Q: The site on this target, gastrotropin isoform X1 from Anatidae, mixes hydrophobic side chains and glycines with lysines and a glutamate. How can a nanobody cover the greasy parts while accommodating the charges beside them?

The target sequence is: MKLLQEPCLQLCQSVSQGNSRWIQRMICGLKEIRCVAILHYQPHLQGNMAFTGKYEFESDENYDDFVKAIGLPSEKVEMGRNCKIVTEVVQNGNDFTWTQHFPGGRTTTNTFTIGKEADMETMGGKKFKATVKMEGGKVVADFPNYHHTAEIAGGKLVELSTASGVTYKRTSKKIA

The starting nanobody is: EVQLVESGGGLVQAGGSLRLSCVASGIDFDDYMQAWYRQPPGNERDWVATIEDGTPSYADSVKGRFTVSRDNAKNTLYLQMNSLEPEDTATYYCWDFFDIIWGQGTLVTVSS

The two are predicted to dock like this:
């Protein structure tokens, strides 16, 4: 016997099987019109863990103009070119643990909560305070002479660094 | 307010010596990268010397003649310049990496 007696019943079975485990199930005992009405997408908890992942440097844009604009010494320019930083992010709502693994084995970890002043540390051990914000799905850090944003675009970590009127872009692919 | 203030420039005869100082306020120099740059008259700003984690490095043109050092207790960056040549004539600038900030500069003139 074929299973296809009611179009509405078949739609409910299809939705039940894999497309809408988060959706509130509506009774498919209603006519086919009501069965269509129960196919709705529950909002994801997007942004709650959107940054969580491990990201490896893939590409950049505008490096030469940026390092010139900020005054990076010439011997450091090649050391920073295509720097293969691995960034590991653990996000739980507004709470972040942001770890950077540098070539040569150095690691820097910072923990912060969006909107709250945090104690932070650079790779070189310099301590400073920052309040990290979330604006339009972007993590934003502002300083007197430096503006930083991070976002997930196309599954990649995209970071913009702006200083001295020049913006540098780094793109890192997700590897875990 | 973050500020870098250079001093110690002046007129000196070739073969002479000068010691430049850069005092920081509003920031601490400790364990970060600082540098000296110079801008000869009519030319672009050139890198001179860097100190990073206590380790100095130098441009080839000044190696063996110039010494960069940092006194964290005084929050001061130094450039000892020996065996000065007329080609060393420039405005010398202090630079701090973390804050991306320059000093006002101090003029060094080396007469032949």
């Amino acid at each position: 016997m074929k299973l296809l007696q009611e179009p509405c019943l078949q739609l409910c079975q299809s939705v039940s099987q894999g497309n809408s485990r988060w959706i509130q199930r509506m009774i498919c005992g209603l006519k086919e019109i009501r069965c269509v009405a129960i196919l709705h997408y529950q909002p994801h908890l997007q942004g709650n863990m959107a940054f969580t992942g491990k990201y490896e440097f893939e590409s950049d844009e505008n490096y030469d103009d940026f390092v010139k604009a900020i005054g990076l010494p010439s011997e450091k320019v090649e050391m920073g070119r295509n720097c293969k930083i691995v960034t590991e992010v653990v996000q739980n709502g507004n709470d972040f643990t942001w770890t950077q693994h540098f070539p040569g084995g150095r690691t820097t970890t910072n923990t912060f909560t969006i909107g709250k002043e945090a104690d932070m540390e650079t790779m070189g051990g310099k301590k400073f305070k920052a309040t990290v914000k979330m604006e339009g799905g972007k993590v934003v850090a502002d300083f007197p002479n430096y503006h930083h944003t991070a976002e997930i675009a196309g599954g990649k970590l995209v970071e913009l660094s702006t200083a001295s009127g020049v913006t540098y872009k780094r793109t890192s692919k997700k590897i875990a | 307010e973050v500020q870098l203030v250079e001093s110690g420039g002046g007129l000196v005869q070739a073969g002479g010596s000068l010691r430049l100082s850069c005092v920081a306020s509003g920031i601490d120099f400790d364990d970060y990268m600082q540098a000296w740059y110079r801008q000869p008259p009519g030319n672009e700003r050139d890198w001179v010397a860097t100190i990073e984690d206590g380790t100095p490095s130098y441009a080839d043109s000044v190696k063996g003649r110039f010494t960069v050092s940092r006194d964290n207790a005084k929050n001061t960056l130094y450039l000892q310049m020996n065996s000065l040549e007329p080609e060393d004539t420039a405005t010398y600038y202090c630079w701090d990496f973390f804050d991306i900030i320059w000093g006002q500069g101090t003029l060094v003139t080396v007469s032949s």

A: It needs nonpolar surfaces that fit closely, plus partners for any polar groups it buries. All the structures and effects here are computed from models of the interface, not measured. Numbering is sequential along each chain, not by an antibody scheme.

At the start, the binder's CDR3 lays Trp95, Phe97 and Ile100 against the target stretch from Ile70 to Pro73, helped by framework Tyr37, Trp47 and Trp102. Binder Tyr32 and Phe98 meet target Thr122 and Lys126, while CDR2 addresses target Glu75 and Lys76. This design is the first reference, the best so far against which each trial is judged.

Q: The first trial changes the binder's tyrosine 32 to arginine, alanine 35 to lysine and phenylalanine 98 to threonine. What happens?

A: Predicted affinity falls sharply. In the reference, Tyr32 in CDR1 and Phe98 in CDR3 both rest on target Thr122 and Lys126, with Phe98 also reaching Phe128; Ala35 in CDR1 has no steady contact. The variant cannot be placed reliably on the target. Removing two rings and adding positive charge near a lysine could both hurt, but the mutations cannot be separated.

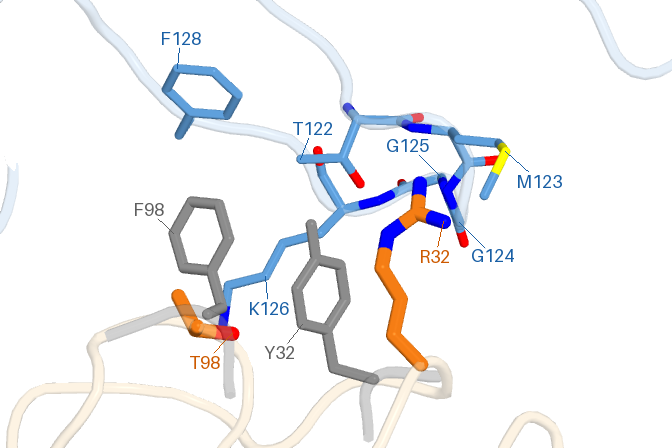
Phenylalanine 98 to threonine and tyrosine 32 to arginine, overlaid on the reference pose near target Thr122, Lys126 and Phe128, with old side chains gray, new ones orange and target residues blue. In every panel, a dashed line is a polar contact in that particular model; a bond that most other predictions lack is treated as absent in the text.

Q: What about isoleucine 100 to phenylalanine, in CDR3?

A: That brings a large predicted loss. Ile100 packs against target Ile70, whereas the phenylalanine variant has no dependable binding arrangement. Both side chains are hydrophobic, so shape is the likely issue: a broad, flat ring may not fit where a compact, branched group does.

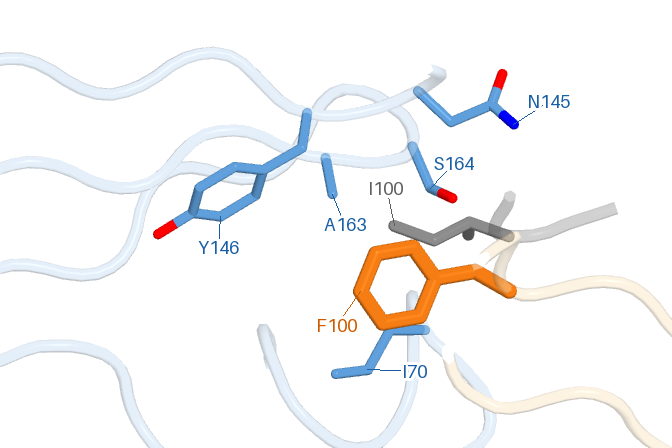
Isoleucine 100 to phenylalanine, with target Ile70, Asn145 and Tyr146.

Q: And phenylalanine 98 to tyrosine?

A: It is predicted to be very harmful. Phe98 lies against target Thr122, Lys126 and Phe128, and one added hydroxyl leaves the model unsure how the proteins meet. Perhaps the hydroxyl lacks room, or would be buried without a hydrogen-bond partner.

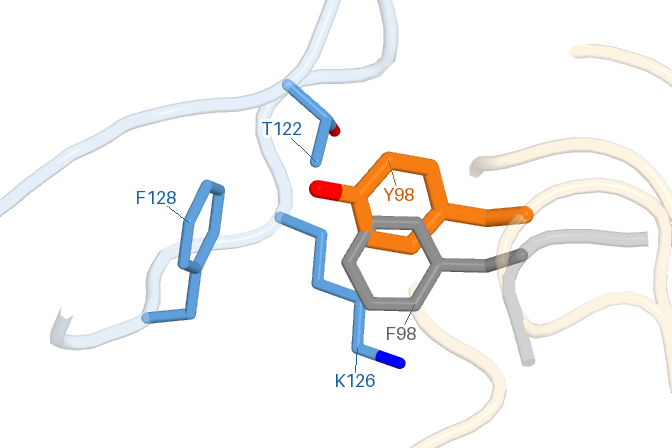
Phenylalanine 98 to tyrosine, with target Thr122, Lys126 and Phe128.

Q: How does methionine 33 to leucine, in CDR1, fare?

A: It is predicted to be harmless, with no clear gain. Met33 touches target Pro73 and Lys76; leucine keeps only Lys76, while binder Ile100 picks up target Tyr146. Either nonpolar side chain seems adequate here. The reference stays as it is.

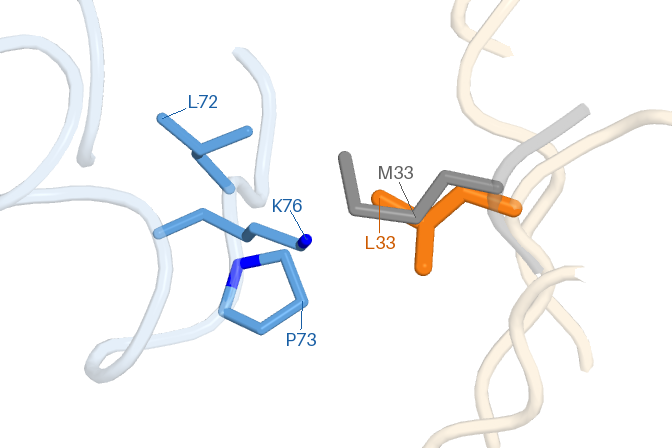
Methionine 33 to leucine, with target Leu72, Pro73 and Lys76.

Q: The next trial pairs aspartate 28 to phenylalanine with phenylalanine 97 to valine.

A: The pair is predicted to weaken binding greatly. Asp28 in CDR1 hydrogen-bonds through its backbone to target Lys126, and Phe97 covers target Leu72. No trustworthy complex emerges afterward. Valine may be too short to reach Leu72, though the lost negative charge near Lys126 could also matter.

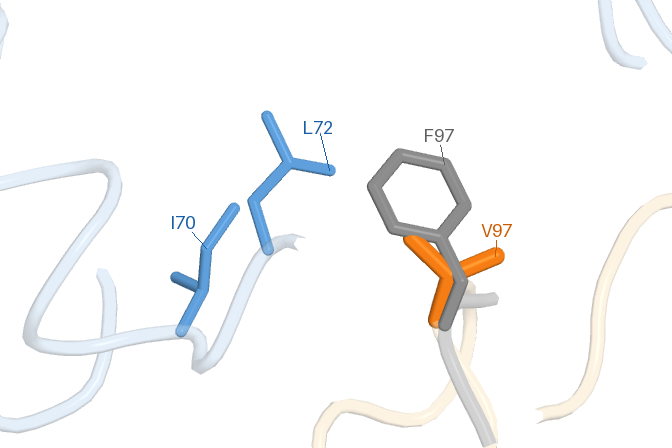
Phenylalanine 97 to valine, with target Ile70 and Leu72.

Q: What if alanine 35 to serine accompanies isoleucine 100 to phenylalanine?

A: Again the predicted loss is large. Ala35 has no lasting target contact, Ile100 sits against target Ile70, and the variant's placement is uncertain. Phe100 alone has the same effect, so serine offers no rescue, and its own influence is unknown.

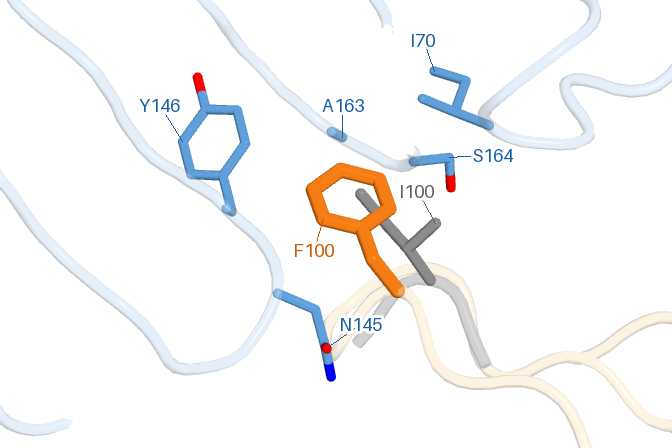
Isoleucine 100 to phenylalanine, with target Ile70, Tyr146 and Ala163.

Q: What does aspartate 99 to tyrosine do in CDR3?

A: Predicted affinity rises. The backbone hydrogen bond to target Asn145 survives, and the new ring packs against target Lys126. Elsewhere, binder Ile100 gains target Tyr146, and binder Asp28 loses its bond to Lys126. A ring can cover the hydrocarbon part of a lysine, which may contribute, although that contact does not persist in later models. Tyr99 enters the reference.

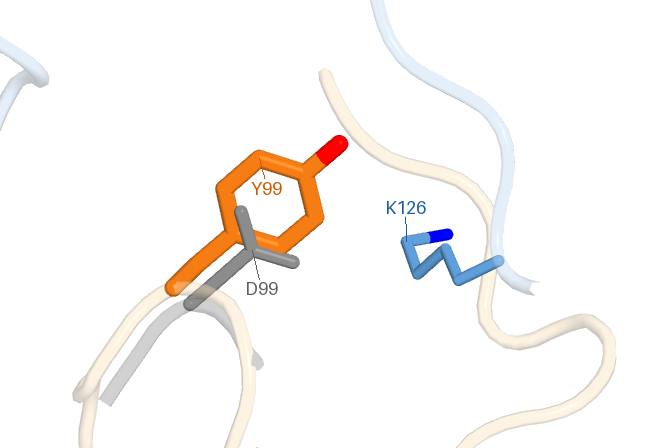
Aspartate 99 to tyrosine, with target Lys126.

Q: Now methionine 33 to leucine is combined with glutamine 34 to lysine, both in CDR1.

A: Together they are predicted to strengthen binding. Leu33 again keeps target Lys76 and gives up Pro73, while neither residue at position 34 steadily touches the target. Binder Tyr32 gains a hydrogen bond to target Thr122, and binder Trp47 loses contact with Glu75. Leucine alone makes no clear difference in the starting design, so Lys34 may act indirectly on the loop, but it is never tested by itself. Both mutations carry forward.

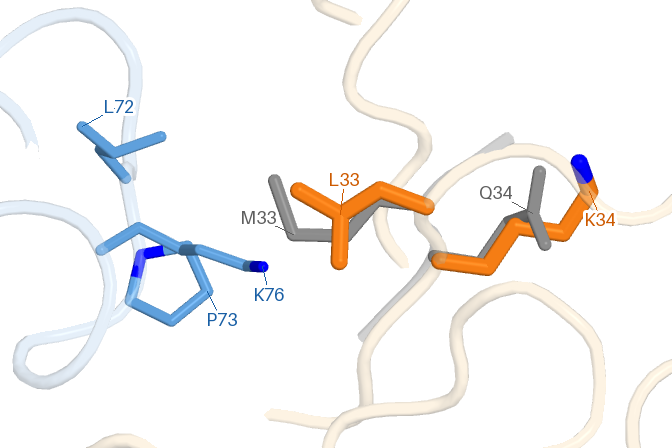
Methionine 33 to leucine and glutamine 34 to lysine, with target Leu72, Pro73 and Lys76.

Q: And aspartate 53 to glycine, in CDR2?

A: Predicted affinity is essentially unchanged. Neither residue holds a contact with the target, which fits this side chain being dispensable. The reference keeps its aspartate.

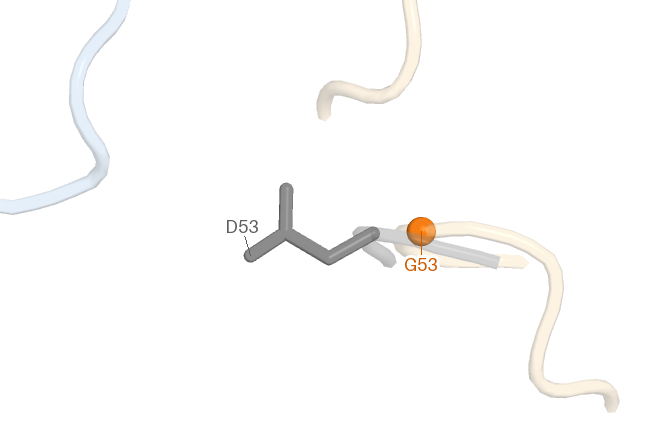
Aspartate 53 to glycine, with no target residue near enough to draw.

Q: What comes of isoleucine 100 to serine?

A: It is predicted to impair binding severely. Ile100 now packs on both target Ile70 and Tyr146, and with serine the model finds no convincing fit. A small polar group probably leaves that surface uncovered. Taken with phenylalanine, this suggests the position needs both hydrophobicity and a matching shape.

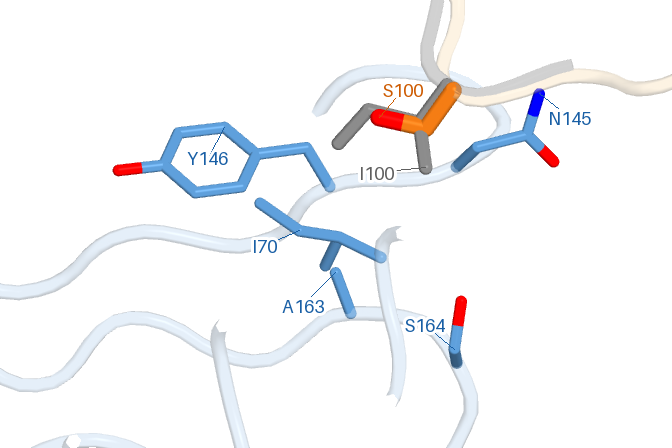
Isoleucine 100 to serine, overlaid on the reference pose near target Ile70 and Tyr146.

Q: The next trial combines phenylalanine 29 to leucine, aspartate 53 to glycine and proline 56 to threonine.

A: This is a predicted gain. Position 29 in CDR1 and positions 53 and 56 in CDR2 make no steady target contact before or after, and binder Asp30 loses its packing on target Lys126, so the contacts do not explain it. Altered loop shape or flexibility is one possibility. Gly53 alone is neutral, which points to the other two or to the combination. All three join the reference.

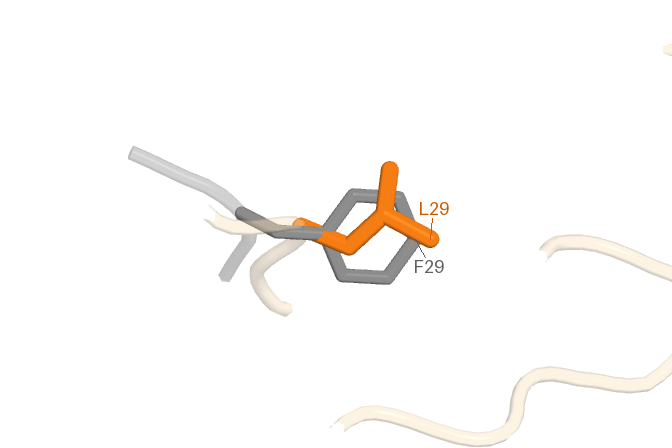
Phenylalanine 29 to leucine, with no target residue within drawing range.

Q: What about threonine 50 to isoleucine, tyrosine 99 to histidine and isoleucine 100 to asparagine?

A: Predicted affinity drops steeply. Thr50 in CDR2 only grazes target Pro73 and Glu75, whereas isoleucine packs on Pro73. His99 loses the backbone bond to target Asn145 and merely brushes it and Pro144. Asn100 abandons target Ile70 and Tyr146, instead touching Asn145 and hydrogen-bonding to Ser164. Binder Asp30, Tyr37 and Trp47 also gain contacts, apparently without compensating. Lost hydrophobic packing at position 100 would agree with the serine result, but any of the three may contribute.

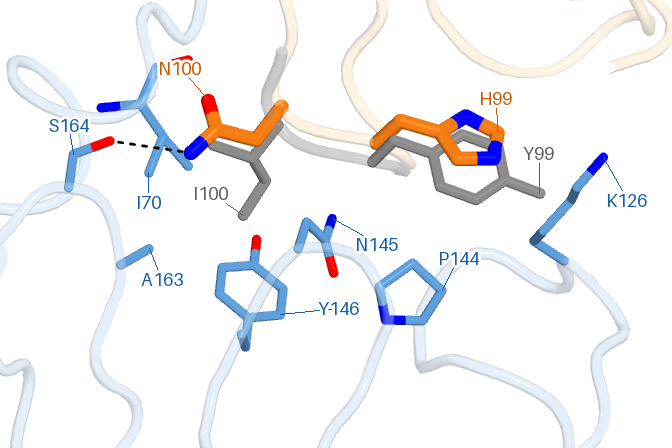
Isoleucine 100 to asparagine and tyrosine 99 to histidine, with target Ile70, Asn145, Tyr146 and Ser164.

Q: And threonine 50 to lysine on its own?

A: The mutation is predicted to be strongly harmful. Where threonine makes only glancing contact, lysine packs on target Pro73 and Glu75 and forms a salt bridge with Glu75. Those contacts do not account for the loss. A longer side chain may crowd the interface, and stripping water from a charge can cost more than a salt bridge repays.

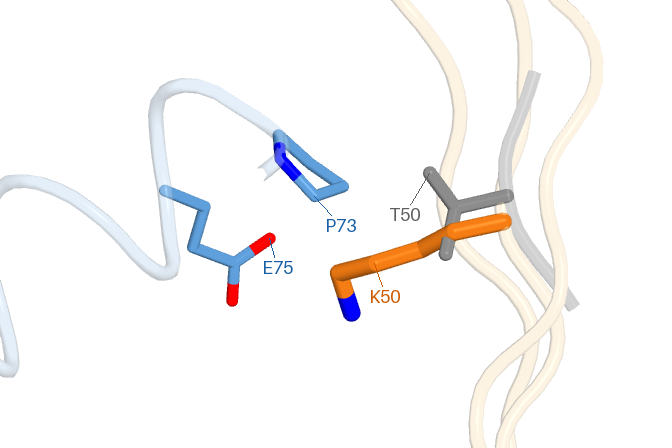
Threonine 50 to lysine, with target Pro73 and Glu75.

Q: How does tyrosine 32 to aspartate compare?

A: It is predicted to be harmless. Tyr32 hydrogen-bonds to target Thr122 and packs on Gly124 and Lys126. Aspartate keeps only Lys126, which binder Asp30 now touches too. Negative charge near that lysine may offset the missing ring. The reference retains tyrosine.

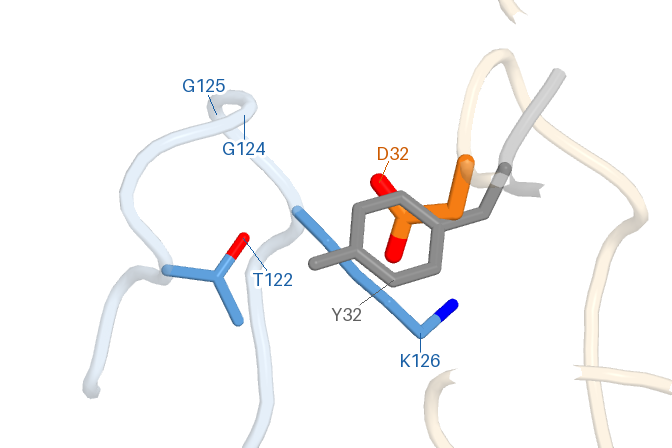
Tyrosine 32 to aspartate, with target Thr122, Gly124 and Lys126.

Q: What follows from tyrosine 32 to arginine, phenylalanine 98 to leucine and isoleucine 101 to valine?

A: A large predicted loss follows. In the reference, Tyr32 and Phe98 together cover target Thr122, Gly124, Lys126 and Phe128, while Ile101 in CDR3 hardly reaches target Asn145. The variant settles into no reliable position. Arginine may repel Lys126, and leucine may fill the ring's space poorly, but neither is isolated.

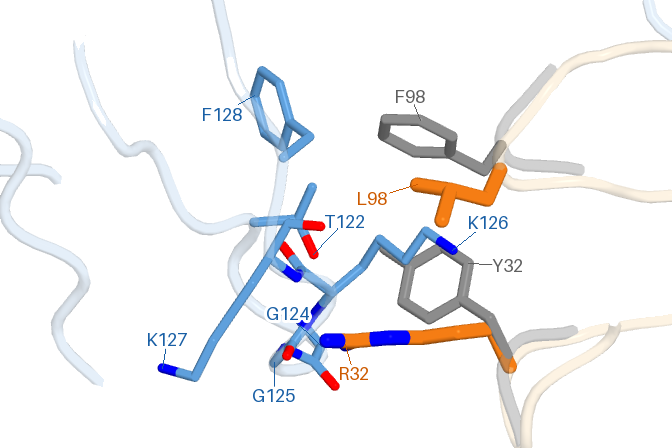
Tyrosine 32 to arginine and phenylalanine 98 to leucine, overlaid on the reference pose near target Thr122, Lys126 and Phe128.

Q: Which design is best overall?

A: The one carrying Leu29, Leu33, Lys34, Gly53, Thr56 and Tyr99. It is predicted to bind far better than the start, with moderate confidence in the modelled interface.

Its sequence is: EVQLVESGGGLVQAGGSLRLSCVASGIDLDDYLKAWYRQPPGNERDWVATIEGGTTSYADSVKGRFTVSRDNAKNTLYLQMNSLEPEDTATYYCWDFFYIIWGQGTLVTVSS

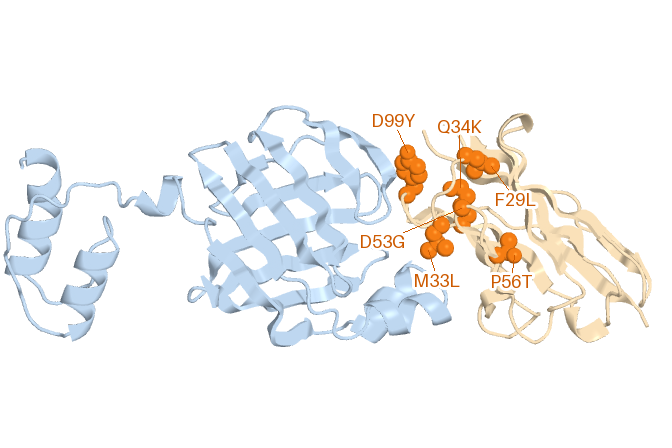
The final complex, with the target pale blue, the binder pale orange and side chains that differ from the start as orange spheres.

Q: What does this target want from a binder?

A: The predictions favor a closely fitted hydrophobic CDR3: isoleucine at 100 against target Ile70 and Tyr146, phenylalanine at 98 against Thr122, Lys126 and Phe128, and tyrosine rather than aspartate at 99, whose backbone bonds to Asn145. Binder Trp95, Phe97, Tyr37, Trp47 and Trp102 cover the target from Ile70 to Pro73, though none is tested singly.

Around that core, the final model pairs binder Asp30 with target Lys126, Glu52 with Lys76 and Ser57 with Glu75. Position 32 accepts tyrosine or aspartate, and position 33 methionine or leucine. The predictions disfavor phenylalanine or a small polar residue at 100, tyrosine at 98, and lysine at 50 despite its salt bridge. Arginine at 32 and smaller residues at 97 or 98 are suspect, but only from combined mutations.